User: The target is a DUF3067 domain-containing protein from Cyanobacteriota.

Target sequence: MTGKELHQLLLDRWGYSYGLQLRRTQGKIFLQIMWKYLEQASFPMDEGEYFSHLDEVASYLVALGAAEAIAQTIRETREKPRLGKAVSIPIELGARASEWFPD

Starting binder: SIIKRILKRIFRIMKRILKKLRKKVKSKRVRKILFKALIRAYIYANGDDDDETDEKGVIFILSYLKFNLNQ

Reply: The structures and effects on binding that follow are a prediction model's presumably reasonable estimates, not measurements.

User: What does Asn46Phe do to the starting binder?

Reply: It is expected to hurt. Asn46, at the end of the binder's second helix, makes a backbone-to-backbone hydrogen bond with target Arg24. With phenylalanine, the binder has no reliable placement. The ring may be too bulky for that close approach, though there are no new contacts to confirm this. The start remains the baseline.

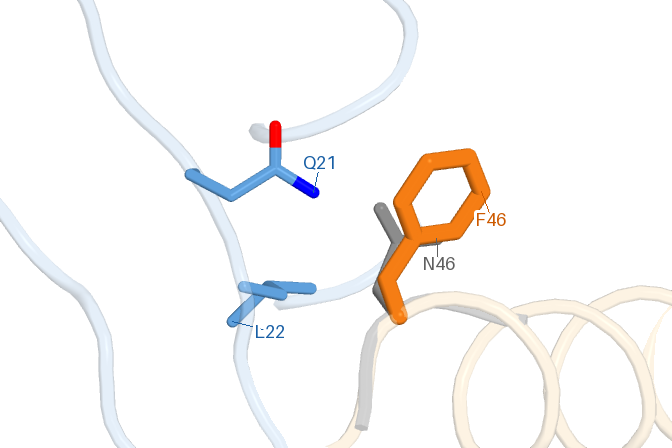
Asn46Phe near target Gln21 and Leu22, with the old side chain in gray, the new one in orange and target residues in blue. These views use one predicted model apiece and draw its polar contacts as dashes; the text goes by what most predictions agree on, which may be fewer bonds.

User: And Ile43His, in the same helix?

Reply: Predicted affinity is far lower. Ile43 rests against target Arg24 and Ile29, whereas the histidine variant yields no trustworthy complex. A polar ring is probably a poor substitute for a branched hydrocarbon here.

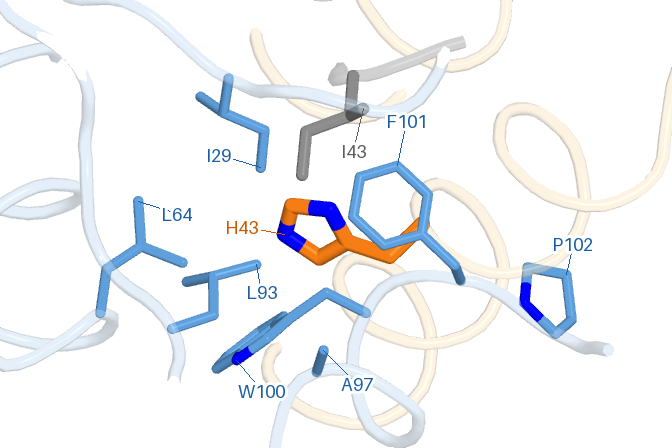
Ile43His overlaid on the baseline pose, among target Ile29, Leu64, Trp100 and Phe101.

User: What about Ile39Met with Ile43Arg?

Reply: The pair is expected to hurt badly. In the baseline's second helix, Ile39 touches target Tyr60 and Trp100, and Ile43 touches target Arg24 and Ile29. The variant cannot be placed with confidence. A positive charge beside target Arg24 is a plausible problem, but the effects of the changes cannot be separated.

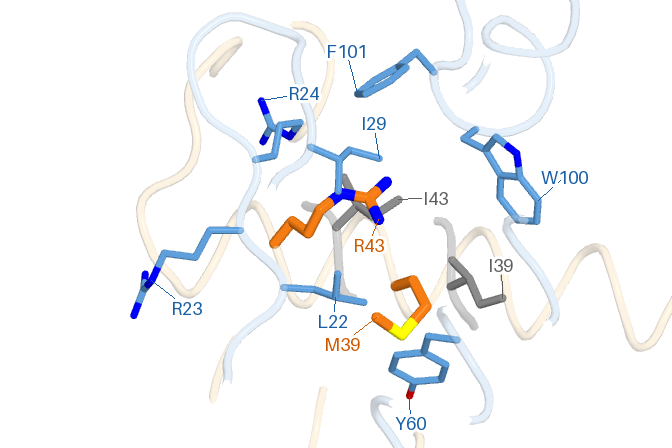
Ile39Met and Ile43Arg overlaid on the baseline pose, with target Arg24, Ile29, Tyr60 and Trp100.

User: How do Lys15His and Asn68Lys fare together?

Reply: Predicted affinity is much higher, and this variant becomes the baseline. In the first helix, position 15 trades a salt bridge with target Glu56 for a hydrogen bond to target Tyr60. Binder Leu38, Tyr44 and Asn46 also gain contacts with target Tyr60, Arg24 and Gln21, respectively. Position 68, in the third helix, has no lasting contact before or after. The shorter histidine may let the binder settle closer, although no variant isolates it.

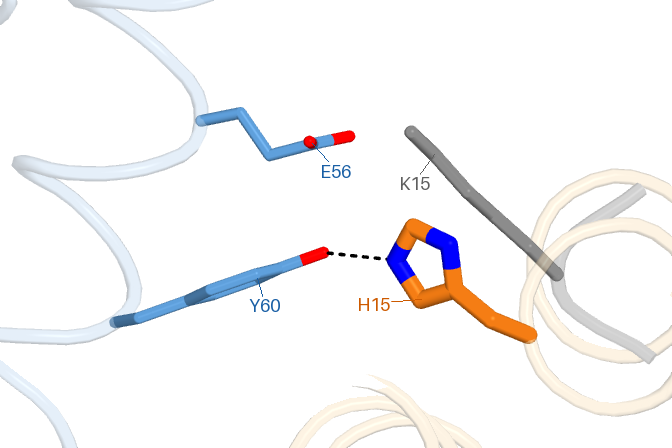
Lys15His beside target Glu56 and Tyr60.

User: What happens with Lys19Tyr and Tyr42Thr?

Reply: They are expected to hurt considerably. Position 19, in the first helix, loses its salt bridge to target Glu56. In the second helix, Tyr42 hydrogen-bonds to target Gln21 and lies against Leu22 and Tyr60; threonine keeps only the Tyr60 contact, presumably for lack of reach. Binder His15 also switches its hydrogen bond from target Tyr60 to Glu56. Either change could be responsible.

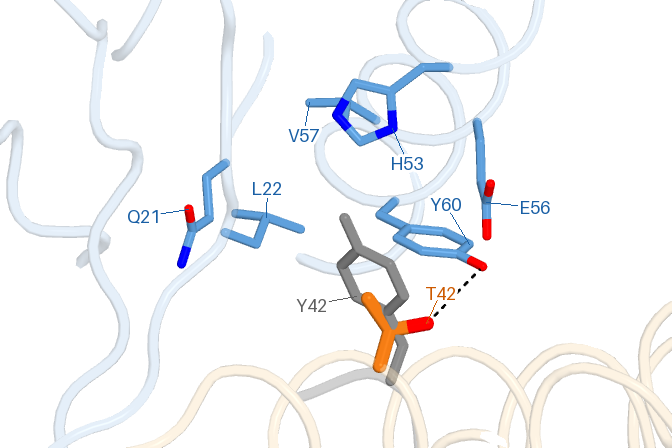
Tyr42Thr with target Gln21, Leu22 and Tyr60.

User: And Ile43Glu?

Reply: Predicted affinity falls sharply. The baseline's isoleucine sits against target Arg24, Ile29 and Phe101, and glutamate leaves no dependable bound arrangement. Even with an arginine nearby, burying a carboxylate among nonpolar groups probably costs too much.

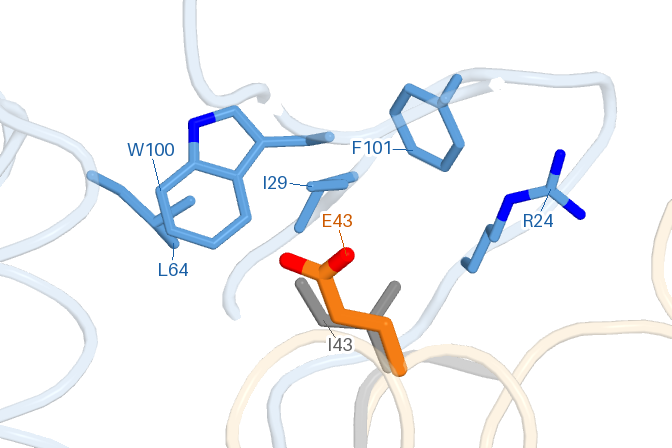
Ile43Glu overlaid on the baseline pose, near target Arg24, Ile29 and Phe101.

User: What about Ile43Trp plus Asp49Ser?

Reply: This variant has far lower predicted affinity. Tryptophan keeps the isoleucine's partners and adds target Leu64 and Trp100, but serine, in the loop after the second helix, gives up the salt bridge to target Arg24. Binder Tyr42 and Asn46 also lose hold of target Gln21. The large ring may displace its neighbours, the missing charge may matter, or both.

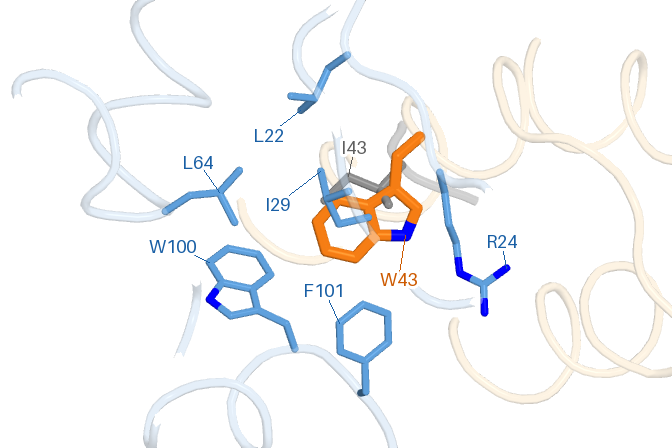
Ile43Trp among target Arg24, Ile29, Leu64, Trp100 and Phe101.

User: How about Phe35Leu with Asp48Ala?

Reply: These are expected to hurt a great deal, and the binder sits differently. Phe35, in the second helix, lies on target Ser59 and Tyr60, while leucine instead meets Ala63, Leu64, Ala97 and Trp100. In the loop, Ala48 keeps the backbone hydrogen bond with target Arg24 but touches Arg23 in place of Thr25. The aromatic ring may help set the binder's orientation, though the loop change could contribute too.

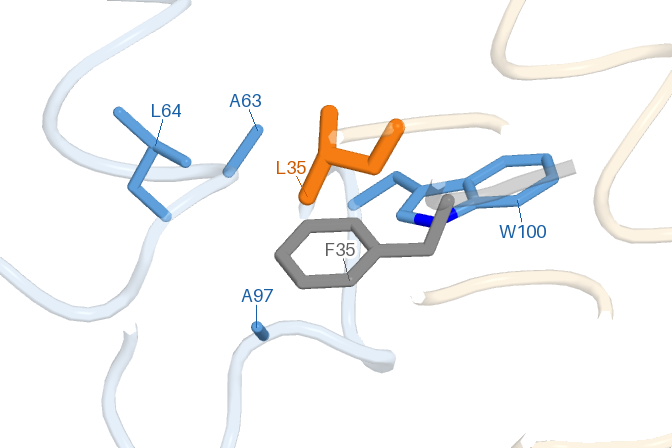
Phe35Leu, with the old binder overlaid on the new pose, near target Ala63, Leu64, Ala97 and Trp100.

User: What does Tyr42Asp do?

Reply: It lowers predicted affinity greatly. Aspartate still touches target Tyr60, but loses the tyrosine's contacts with Gln21 and Leu22 and brings a negative charge close to target Glu56. Binder Leu38 also comes off target Tyr60. As with threonine, short reach is a likely cause, perhaps compounded here by repulsion.

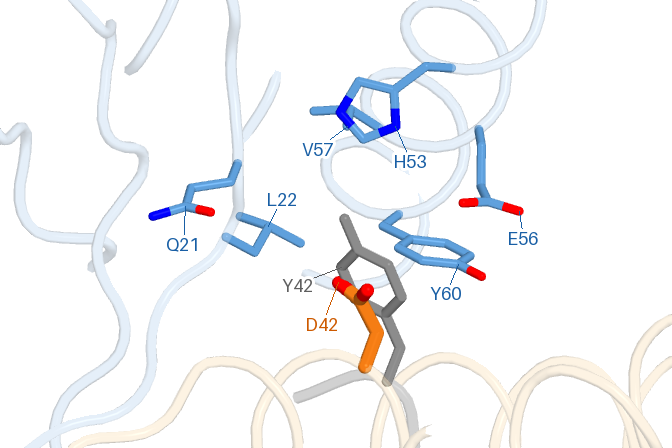
Tyr42Asp with target Gln21, Leu22, Glu56 and Tyr60.

User: And Leu38Glu, in the second helix?

Reply: It is expected to help, and it joins the baseline. Leucine simply leans on target Tyr60; glutamate keeps that contact and adds a hydrogen bond to it. Elsewhere, binder Asp48 gains a hydrogen bond to the backbone of target Gln26, while binder Phe60 loses contact with target Phe101. Glu38 is close to the like-charged target Glu56, but the new bonding apparently outweighs that.

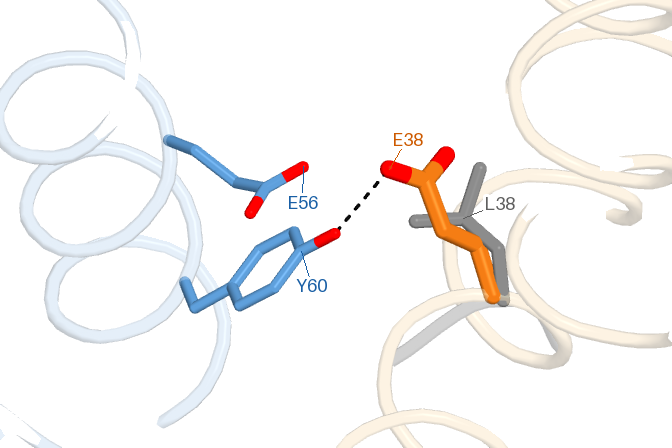
Leu38Glu beside target Glu56 and Tyr60.

User: What about Tyr44Phe and Gly47Ser?

Reply: Predicted affinity is about the same, so neither is kept. In the second helix, Phe44 retains the contact with target Phe101 and adds Pro102. In the loop, serine rests on target Arg24, which glycine only grazes. The tyrosine hydroxyl seems dispensable in this pairing, and the added contacts bring no evident benefit.

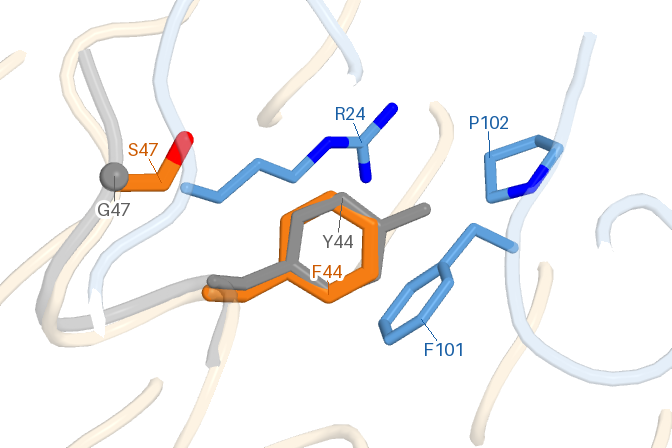
Tyr44Phe and Gly47Ser with target Arg24, Phe101 and Pro102.

User: How do Asp49Glu and Asp54Leu fare?

Reply: Predicted affinity is higher, and both enter the baseline. Glu49 keeps the salt bridge with target Arg24, now also touches Thr25 and Gln26, and hydrogen-bonds to the backbone of Gln26 and Gly27. Binder Asp48 gives up some of its hold on that target loop, and binder Tyr42 gains a hydrogen bond to target His53. Position 54, in the third helix, has no stable contact either way. Glutamate's extra reach is a plausible explanation, but it is not tested alone.

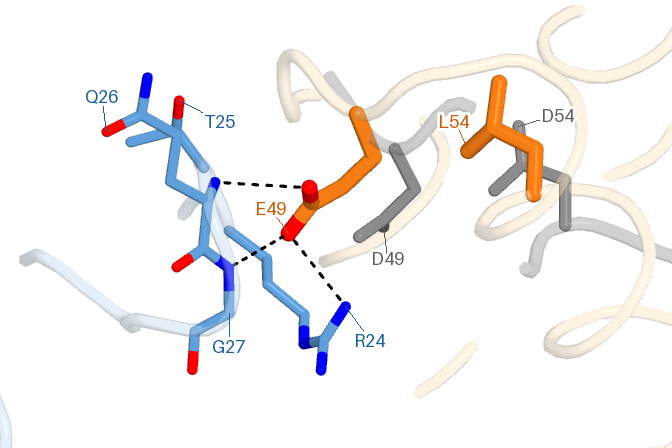
Asp49Glu and Asp54Leu, with target Arg24, Thr25, Gln26 and Gly27.

User: And Phe35Asp with Lys36Ile?

Reply: Together they are expected to hurt severely. Phe35 covers target Ser59, Tyr60 and Ala63, whereas aspartate finds no steady partner. Its helix neighbour at position 36 touches target Trp100 as either lysine or isoleucine, though binder Arg40 stops packing against that ring. A small charged group probably cannot replace the phenyl ring on this largely nonpolar patch.

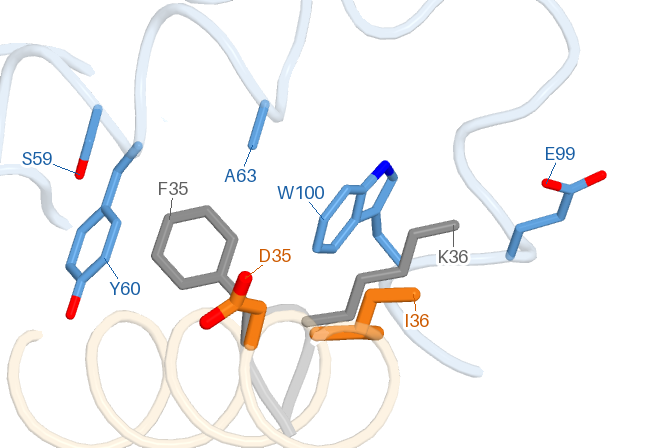
Phe35Asp and Lys36Ile with target Ser59, Tyr60, Ala63 and Trp100.

User: What happens with Ile43Tyr and Tyr44Val?

Reply: Predicted affinity is much lower. Ile43 contacts target Arg23, Arg24 and Phe101; tyrosine loses Phe101 but adds Leu22, Ile29 and Trp100, along with hydrogen bonds to the target backbone. Val44 only brushes target Arg24, where Tyr44 lies against both Arg24 and Phe101. Losing that packing, or crowding position 43, may outweigh the new contacts.

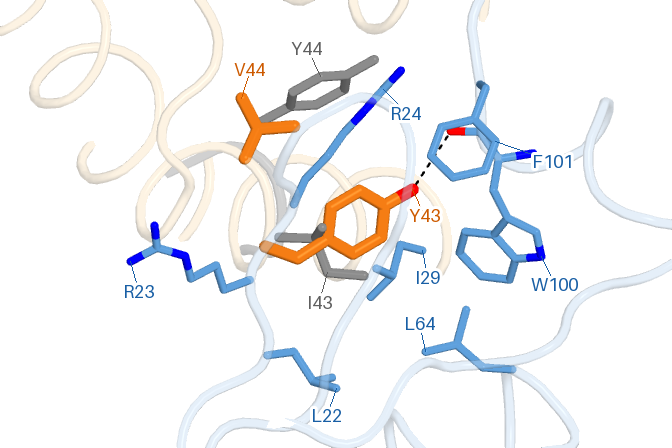
Ile43Tyr and Tyr44Val among target Leu22, Arg24, Ile29, Trp100 and Phe101.

User: What about Lys36Ile with Glu49Trp?

Reply: Little difference in binding is expected, and the baseline stays. Position 36 still touches target Trp100. Trp49 gives up glutamate's salt bridge and hydrogen bonds and lies against target Arg24 and Phe101, so packing may compensate for the polar contacts. The tolerance of Lys36Ile here also suggests that Phe35Asp is the main problem in the earlier pair.

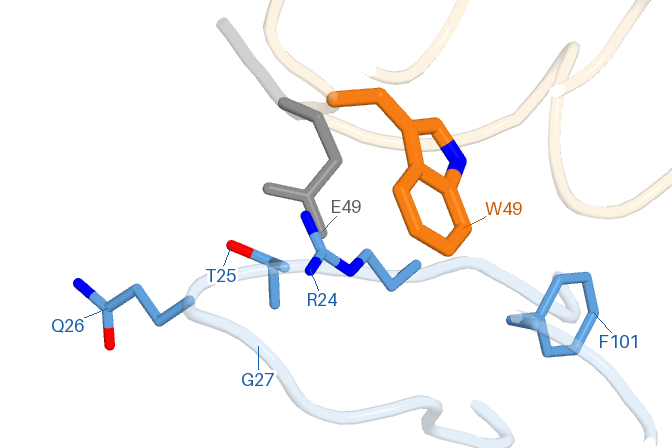
Glu49Trp near target Arg24, Thr25, Gln26, Gly27 and Phe101.

User: And Phe60Ala, in the binder's third helix?

Reply: That change is expected to hurt. Binder Phe60 nestles against target Trp100, Phe101 and Pro102, and alanine holds none of them. Binder Arg40 also loses a hydrogen bond to the backbone of target Glu99. The ring probably helps secure the target's aromatic tail.

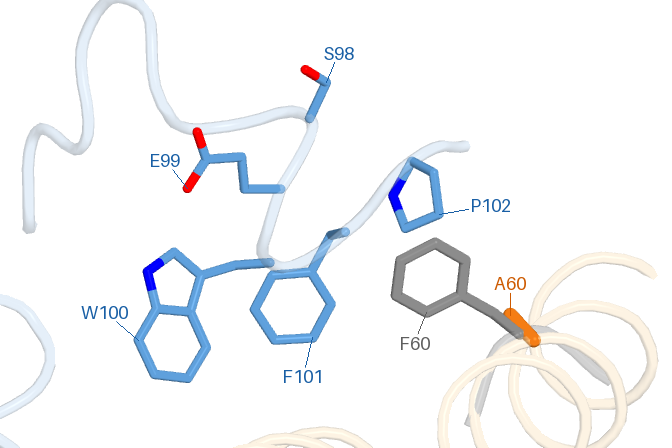
Phe60Ala with target Glu99, Trp100, Phe101 and Pro102.

User: How about Glu38Asp and Ile39Arg?

Reply: Predicted affinity drops steeply. In the baseline, Glu38 hydrogen-bonds to target Tyr60, and Ile39 fits among target Tyr60, Leu64 and Trp100. The variant's placement is too uncertain to read contacts from. Arginine would put a charge into a hydrophobic site, and aspartate may be too short for the hydrogen bond.

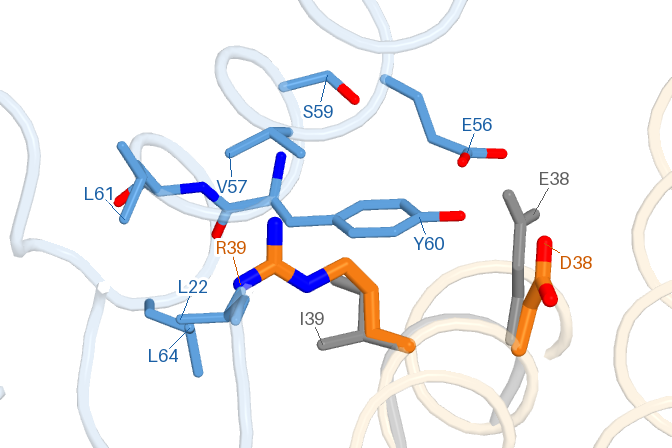
Glu38Asp and Ile39Arg overlaid on the baseline pose, near target Glu56, Tyr60 and Leu64.

User: What do Ile39Phe and Phe60Asn do?

Reply: They are expected to hurt substantially. Phe39 keeps the isoleucine's partners and also reaches target Ile29 and Phe101. Asn60, however, leaves target Trp100 and Phe101 and only skims Pro102. Hydrogen bonds from binder Tyr42 to target His53 and from binder Asp48 to target Arg24 disappear too. Removing the ring at position 60 probably contributes, as with alanine, and extra bulk at 39 may shift the helix.

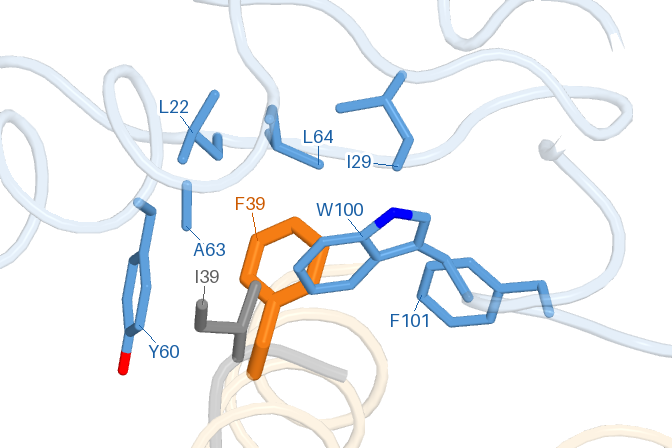
Ile39Phe among target Ile29, Tyr60, Leu64, Trp100 and Phe101.

User: Which design comes out best overall?

Reply: It is the baseline carrying Lys15His, Leu38Glu, Asp49Glu, Asp54Leu and Asn68Lys. Its modelled interface is confident, and its predicted affinity is far higher than the start's.

Final binder: SIIKRILKRIFRIMHRILKKLRKKVKSKRVRKILFKAEIRAYIYANGDEDDETLEKGVIFILSYLKFKLNQ

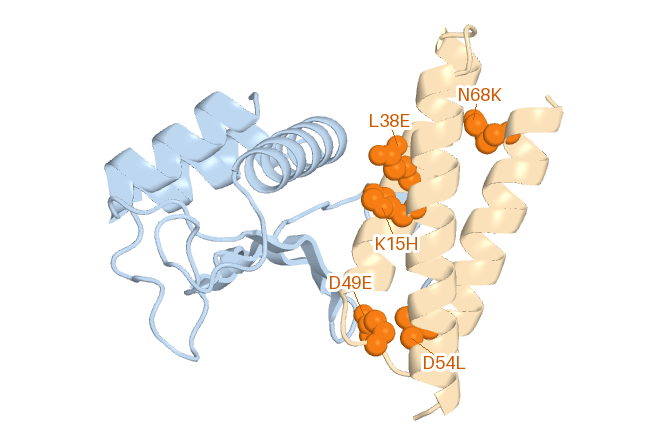
The whole final complex, with the target in pale blue, the binder in pale orange and side chains that differ from the start as orange spheres.

User: So what does this target want from a binder?

Reply: The predictions favor a hydrophobic face on the binder's second helix: Phe35 over target Ser59, Tyr60 and Ala63, Ile39 among target Tyr60, Leu64 and Trp100, and Ile43 against target Arg24 and Phe101. They also favor large rings nearby, with binder Tyr42 spanning target Leu22 and Tyr60, tyrosine or phenylalanine at 44, and binder Phe60 on the target's tail.

Around that core, they favor polar groups with suitable reach. Binder His15 and Glu38 hydrogen-bond to target Tyr60, Lys19 pairs with target Glu56, and Asn46, Asp48 and Glu49 engage the target from Arg23 to Gly27. Binder positions 36, 47 and 49 appear to allow some variety.

The changes to avoid are charged or polar replacements at 43, short side chains at 42 or 60, and phenylalanine at 46. Paired changes also argue, less directly, against charges at 35 or 39 and larger rings at 39 or 43, even when those rings touch more of the target.